Designing a minibinder for carbon monoxide dehydrogenase subunit G

The target is carbon monoxide dehydrogenase subunit G from a Chloroflexota bacterium, possibly a single domain of it.

Target sequence: MWGWVVRIHGEHRFELPRSVVWTHLQSPASLRQAIPGCTAFDEVAPGTWELAADVGIGPVRGAFTGRVELKDREPESRYTLVASAQGRPGGGTGEAAIELTDDGGGTRLRYEADVTVRGAVARVGSRLLAASARTMARQFFDAIERSASEATERGAVR

Starting binder, the first lead: PLELEARKEALFLALAKAYFRAKGISEDDDDEDEAERAFREFIRLFNRWWARNSGGEDDSFPFPQ

Predicted complex (target, then binder):
């Protein structure tokens, strides 16, 4: 069984300043909250976490363990996310380049990612995998924005 | 409950693949935005359909034309 290499691109616009978006994208608390079903999120090195989550799209959920590393950080501007995950339906690895720019008082996030997918999950095909990945990214960024907006309204940040 | 969830997941995946085929979305199609919109629409339709049929008898899924 071959794996797939899936290249995806996307954008997300936040109704928040770039500094706020940056802070929450780097915050372990915000990251943990943005991963539905996250049951563990432990720092194992600076900027590197091991995690466990019951991740889903629509009604389909799977238990995964994984690792996330944030590196090449240019504050409020760009960083690289490196991740791996393994679970019952399969696993994968990925690397994403993420950029933030100002957009009329808000923030535009652009991402470009290469993802390698292995195991039974790869059988759904690259188009459905890419569509699923983009949907999950949208859900993730929506959750980050919700957390950041709530923190801003309470006057609690950082 | 586990058996019902396993059947729901299997049905979701099978119907997702059939939905993409019915929409004409193939491995050769380069329109990533179309595929994502179609998948998000499918999730919405599946959830509505499942809610109507989780304890019911109607099993016809509303595929696109």
């Amino acid at each position: 069984m071959w794996g797939w290499v899936v290249r995806i691109h996307g954008e997300h616009r936040f109704e928040l300043p770039r500094s706020v978006v940056w802070t929450h994208l780097q915050s372990p608390a915000s990251l943990r909250q943005a991963i539905p079903g996250c049951t563990a999120f432990d720092e194992v090195a600076p900027g590197t976490w091991e995690l466990a989550a019951d991740v889903g799209i629509g009604p389909v959920r799977g238990a995964f363990t994984g690792r996330v590393e944030l590196k090449d950080r240019e504050p409020e501007s760009r960083y690289t996310l490196v991740a791996s995950a393994q679970g019952r339906p399969g696993g994968g690895t990925g690397e994403a380049a993420i950029e933030l720019t100002d957009d009329g008082g808000g923030t535009r996030l652009r991402y470009e990612a290469d993802v390698t997918v292995r195991g039974a999950v790869a059988r759904v095909g690259s188009r459905l995998l890419a569509a699923s990945a983009r949907t999950m990214a949208r859900q993730f960024f929506d959750a980050i924005e919700r957390s950041a907006s709530e923190a801003t309204e309470r006057g609690a940040v950082r | 409950p586990l058996e019902l969830e396993a059947r729901k997941e299997a049905l979701f995946l099978a119907l997702a693949k059939a939905y993409f085929r019915a929409k004409g979305i193939s491995e050769d199609d380069d329109d990533e935005d179309e595929a994502e919109r179609a998948f998000r629409e499918f999730i919405r339709l599946f959830n509505r359909w499942w809610a109507r049929n989780s304890g019911g008898e109607d099993d016809s899924f509303p595929f696109p034309q």

Every structure here, and every gain, loss or tie, is a computational estimate rather than a measurement.

1. Problem: What does A16M, in the binder's first helix, do? Solution: Predicted affinity decreases. A16 rests against target L128, and the methionine mutant cannot be placed reliably on the target. The fit there may be too close for a longer side chain.

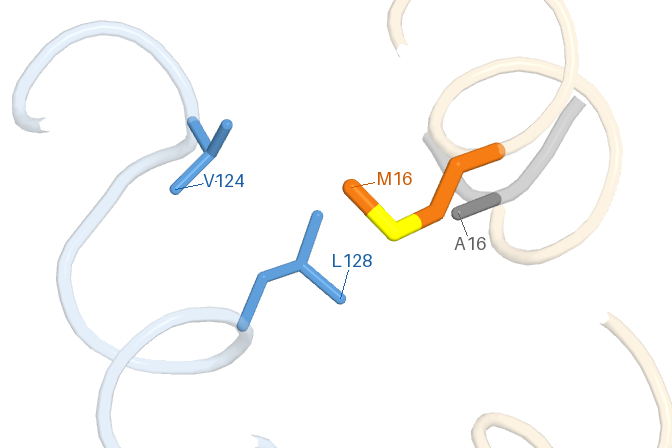
A16M near target V124 and L128, with the old side chain gray, the new one orange and target residues blue. Here and below, any dashes link polar atoms that lie close in one sampled model; the discussion ignores those that don't recur across predictions.

2. Problem: How does R40K, in the second helix, fare? Solution: It is disfavored by the calculation. R40 lies against target T135 and R138, despite sharing the latter's positive charge. The lysine mutant has no dependable pose, so arginine's broad, flat tip may offer packing that lysine lacks.

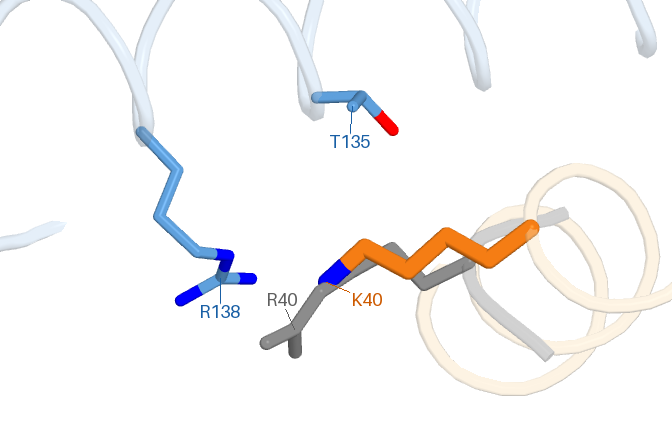
R40K with target T135 and R138.

3. Problem: What follows from pairing I25A, in the connecting loop, with A35S, in the second helix? Solution: The pair is expected to hurt. I25 only grazes target R127, as A35 does R127 and A131. The mutant's placement is uncertain, and such faint contacts do not explain the loss.

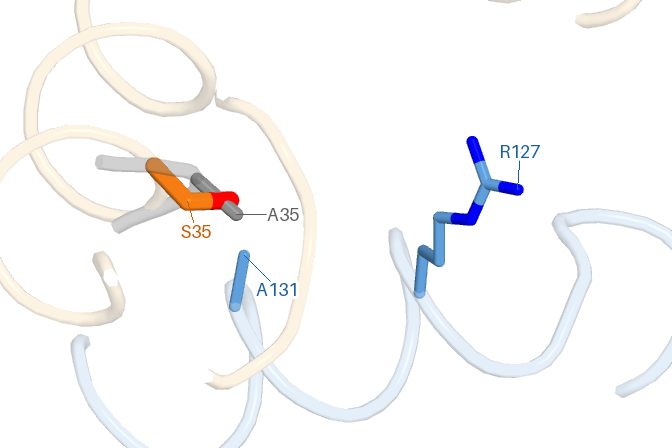
A35S with target R127 and A131.

4. Problem: What happens with F20R and F39I, one in each helix? Solution: Predicted affinity is lower. F20 covers target R127, L128 and A131, while F39 meets I57, L128, A131 and S132. No reliable complex emerges without these rings. Losing nonpolar cover and adding a positive charge near R127 could both contribute.

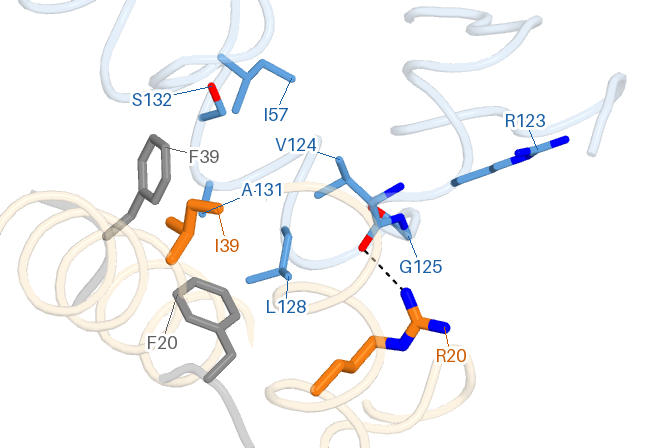
F20R and F39I with target residues including I57, L128, A131 and S132.

5. Problem: What is the effect of E36W in the second helix? Solution: Predicted affinity decreases. E36 forms salt bridges with target R134 and R138. Tryptophan is bulky and cannot offset their charge, a likely reason why the mutant finds no convincing pose.

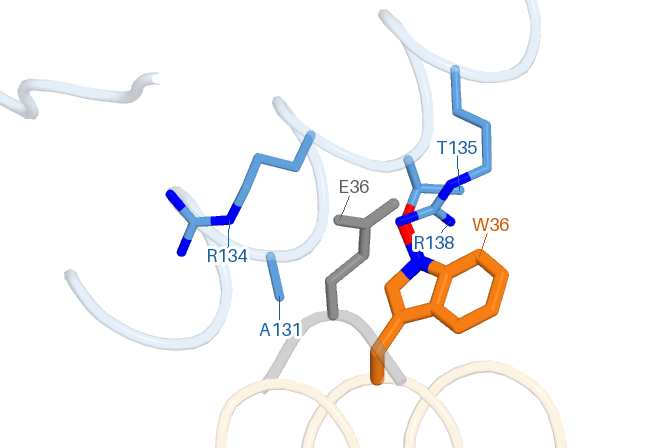
E36W with target A131, R134, T135 and R138.

6. Problem: How do K8H and E9N, neighbors in the first helix, perform together? Solution: They are strongly favored by the calculation. K8 and E9 originally lean on target P59 and V60, respectively. Now H8 hydrogen-bonds to target R61, and N9 keeps V60 while bonding to the R61 backbone. Binder E5 also settles against target R61 and G62 and forms a salt bridge with R88. This polar network seems to outweigh some lost packing by the binder's phenylalanines, though neither substitution can claim the gain alone. The mutant becomes the current lead.

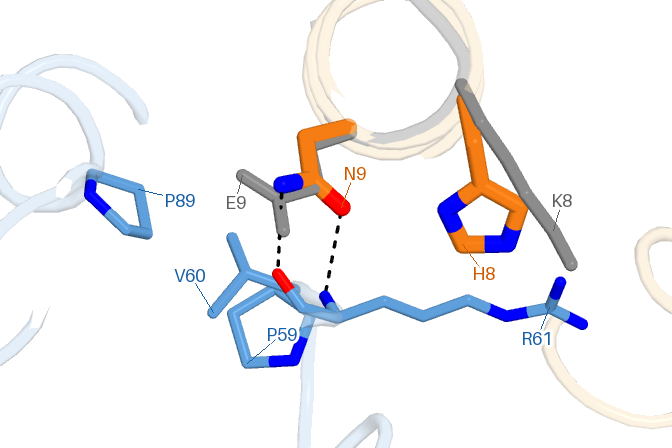
K8H and E9N with target P59, V60 and R61, the old binder laid onto the new pose.

7. Problem: What do H8K and N9R do at those same positions? Solution: Predicted affinity is much lower. The hydrogen bonds to target R61 vanish, leaving K8 against P59 and R9 against V60. Binder E5 also loses its hold on target R61, G62 and R88. Positive side chains probably suit this arginine-bearing loop poorly.

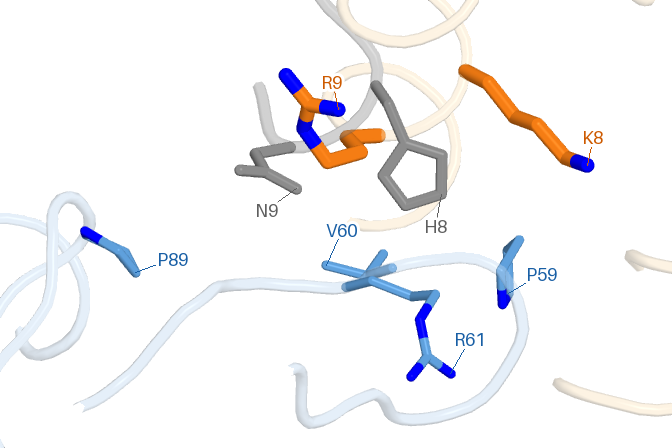
H8K and N9R with target P59, V60 and R61.

8. Problem: What comes of L13F, in the first helix, together with A35S? Solution: Predicted affinity is essentially unchanged. F13 meets the same target valines as L13 did, V60, V121 and V124, suggesting that either hydrophobic side chain can serve. S35 moves against target R127, while binder S26 and D29 lose polar links to that arginine. The current lead stays.

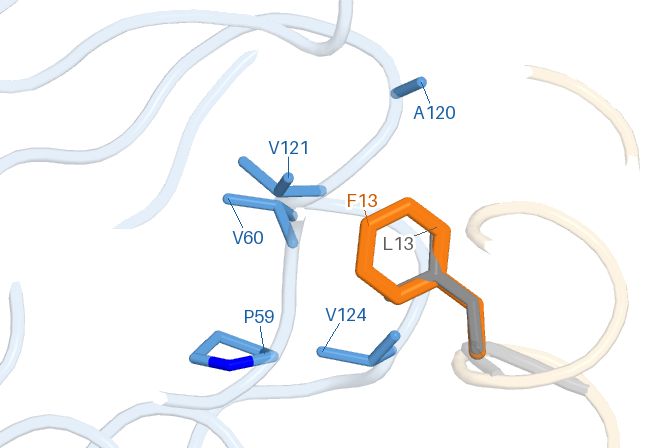
L13F with target V60, V121 and V124.

9. Problem: How do E32Y and I43D, both in the second helix, fare? Solution: They are expected to hurt badly. Y32 spreads over target R127, A130 and R134 but gives up E32's salt bridge to R134. Position 43 trades a faint contact with target T135 for one with Q139. Binder L13 loses target V121, and D29 loses its salt bridge to R127. Either tyrosine's bulk or aspartate's new charge could be responsible.

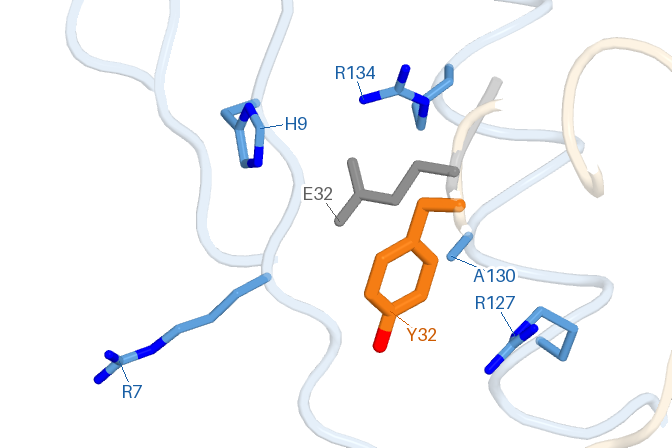
E32Y with target R127, A130 and R134.

10. Problem: What does A35L do on its own? Solution: Predicted affinity decreases. Leucine presses against target R127 and A131, which alanine only brushed. Despite some gains elsewhere, binder L13, A16 and F20 lose contact with target V121, L128 and A131, respectively. In this setting, the extra bulk may ease the first helix away from the target.

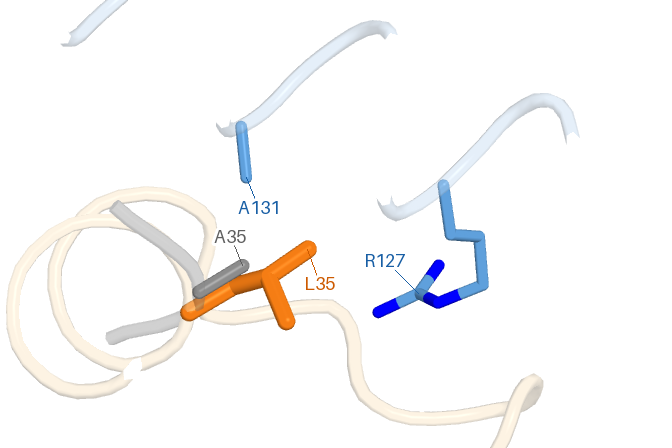
A35L with target R127 and A131.

11. Problem: What is the result of combining A16Y and E32H? Solution: The calculation strongly disfavors the pair. The current lead has A16 against target L128 and E32 paired with R134, whereas the mutant has no trustworthy pose. Crowding at position 16 would agree with A16M, although E32H may share the blame.

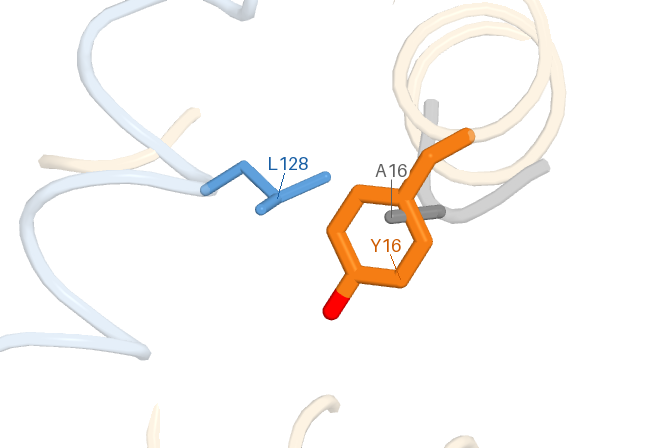
A16Y with target L128, the mutant laid onto the earlier design's pose.

12. Problem: How does H8K fare alongside E32D? Solution: Predicted affinity is lower. D32 still touches target R134 but moves its salt bridge to R127. K8 returns to target P59, giving up the hydrogen bond to R61, and binder E5 again loses R61, G62 and R88. Since N9 is retained, this hints that H8 helps organize the network, though E32D prevents a clean test.

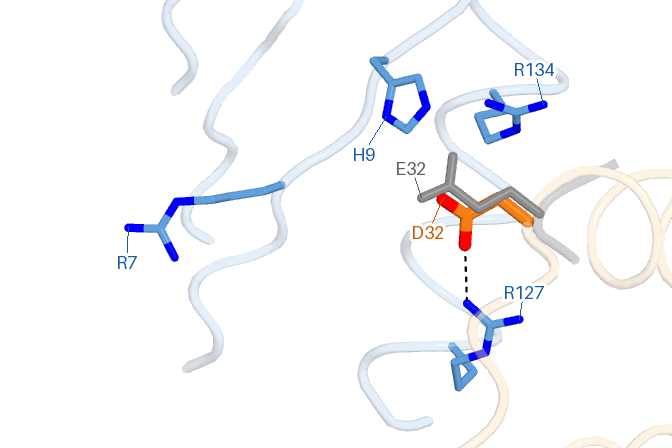
E32D with target R127 and R134.

13. Problem: What happens when E5P, early in the first helix, is combined with E32V? Solution: Predicted affinity decreases sharply. V32 touches target A130 and R134 without a salt bridge. P5 makes no lasting contact where E5 held target R61, G62 and R88. The binder shifts, and H8 loses R61 too. Proline lacks glutamate's charge and can distort a helix, making it a plausible but unproven cause.

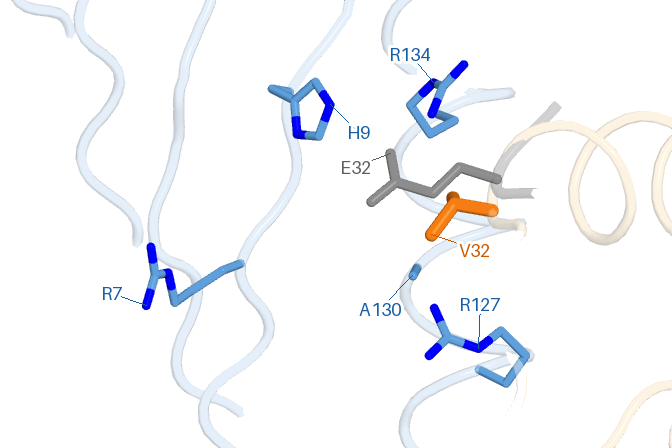
E32V with target R127, A130 and R134.

14. Problem: What do E5F and N9R do together? Solution: They are expected to hurt considerably. E5 pairs with target R88 and N9 bonds to the R61 backbone, but the mutant cannot be positioned with confidence. Removing a negative charge and adding a positive one near these arginines probably undermines the network.

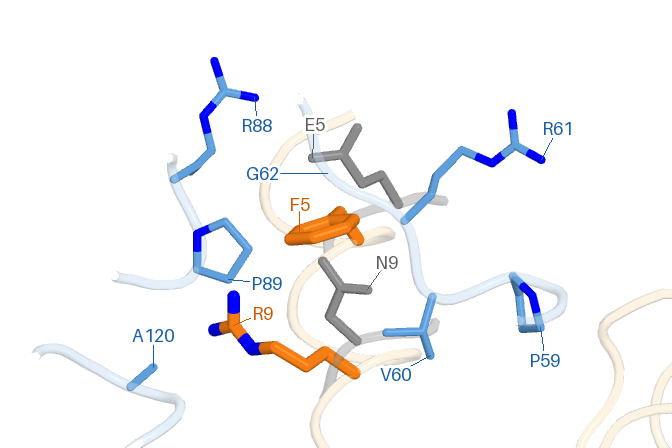
E5F and N9R with target residues including V60, R61, G62 and R88.

15. Problem: How does D31T, in the loop, perform with E36M? Solution: Predicted affinity is far lower. D31 only skims target R127, whereas E36 bridges R134 and R138. The mutant's binding mode is unresolved. As with E36W, losing those salt bridges is a likely cause, though D31T also removes a negative charge.

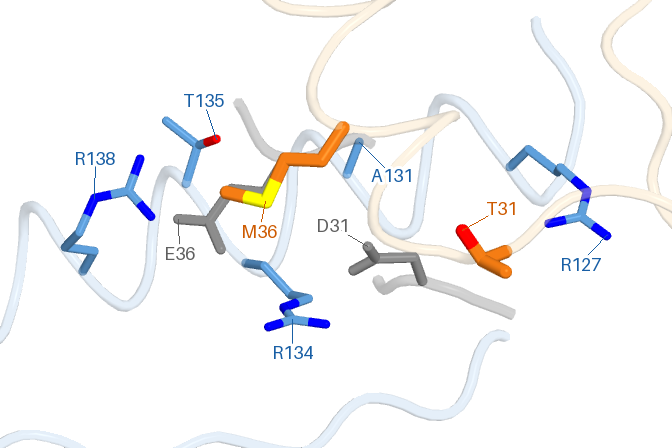
D31T and E36M with target R127, R134 and R138.

16. Problem: What follows from K17S, in the first helix, and E27L, in the loop? Solution: The pair is disfavored by the calculation. K17 lightly touches target R123, V124 and L128, and S17 only the last two. L27 improves on glutamate's faint contact with target R127, adding packing and a backbone hydrogen bond. However, binder S26 and D29 lose their links to R127, and N9 loses target V60, perhaps outweighing that gain.

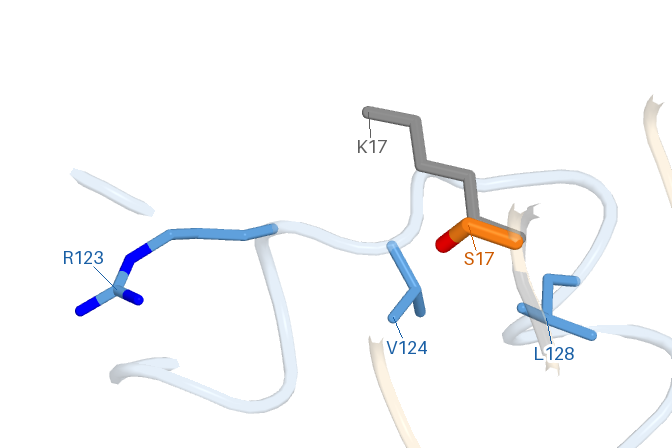
K17S with target R123, V124 and L128.

17. Problem: What is the effect of E27Q alone? Solution: The calculation finds little difference. Where E27 grazed target R127, Q27 lies against it and hydrogen-bonds to S126. These contacts bring no clear benefit, possibly because exposed polar groups interact about as well with water. The current lead is kept.

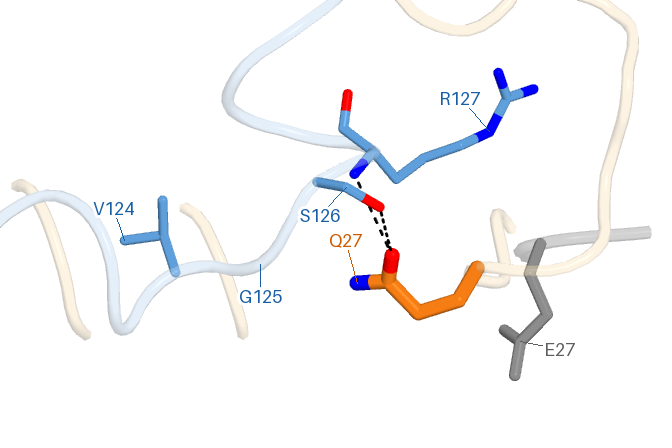
E27Q with target S126 and R127.

18. Problem: What does E32L do on its own? Solution: Predicted affinity increases. Leucine gives up the salt bridge to target R134 and only brushes I8, R127, A130 and R134. Binder E27 gains a hydrogen bond to the target's S126 backbone and A35 closes on R127, while S26 and D29 lose their links to it. These exchanges do not clearly explain the gain, but they suggest that the salt bridge is dispensable. Earlier replacements of E32 all came with a second substitution, so their losses cannot be assigned to this position. This mutant becomes the current lead.

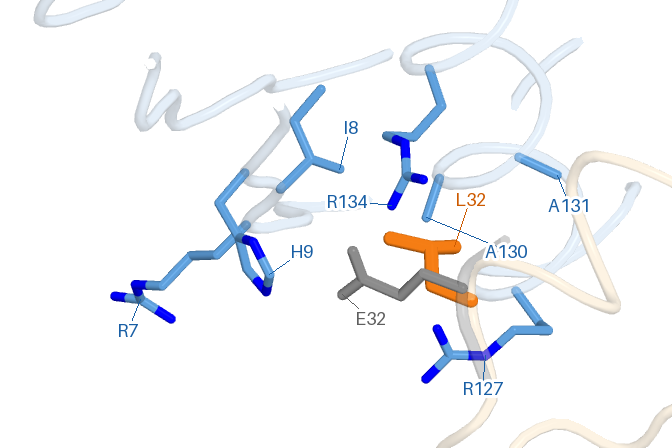
E32L with target residues including I8, R127, A130 and R134.

19. Problem: How do K17M and A35L fare together? Solution: They are expected to help. M17 nestles against target V124 and L128, which lysine only grazed, and removes a positive charge near R123. L35 extends alanine's contact with target R127 to A131. Binder L32 now reaches target H9, while E27 loses hydrogen bonds to the target backbone. Broader nonpolar packing may account for the gain. Because A35L alone was disfavored earlier, either M17 outweighs its cost or the new setting accommodates it better. Both substitutions are kept.

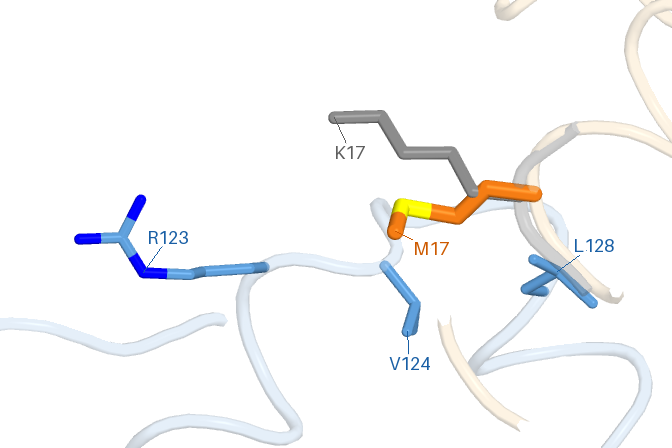
K17M with target R123, V124 and L128.

The best design overall carries K8H, E9N, K17M, E32L and A35L. Its modelled interface is confident, and its predicted affinity is much higher than that of the starting binder.

Final sequence: PLELEARHNALFLALAMAYFRAKGISEDDDDLDELERAFREFIRLFNRWWARNSGGEDDSFPFPQ

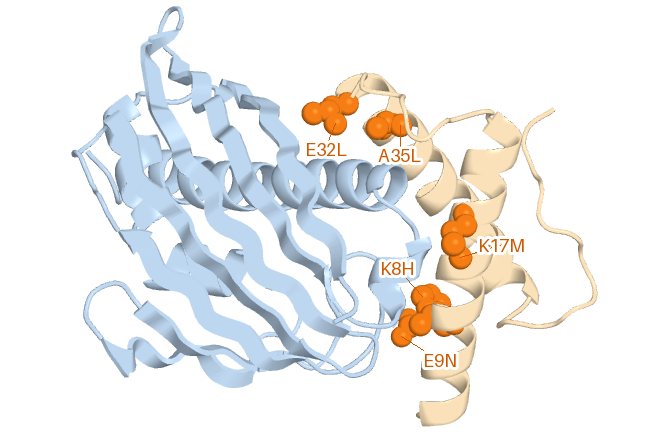
The whole final complex, with the target pale blue, the binder pale orange and side chains that differ from the start as orange spheres.

What does this target want from a binder? At the target's loop around R61, the predictions favor neutral hydrogen-bonding side chains, H8 and N9, with E5 alongside. Mutants with lysine at 8, arginine at 9, or proline or phenylalanine at 5 are disfavored, although each was tested with another substitution.

Over target V121, V124, L128 and A131, the predictions favor a close nonpolar fit: leucine or phenylalanine at binder position 13, a small alanine at 16, and the rings of F20 and F39. Methionine at 17 is favored together with leucine at 35, in a binder that already has L32.

Near target R134 and R138, the calculations favor keeping the negative charge of E36 and the arginine at 40, while position 32 does better with leucine than with glutamate. The main things they suggest avoiding are bulk at 16, loss of the acid at 36, and positive charge facing target R61.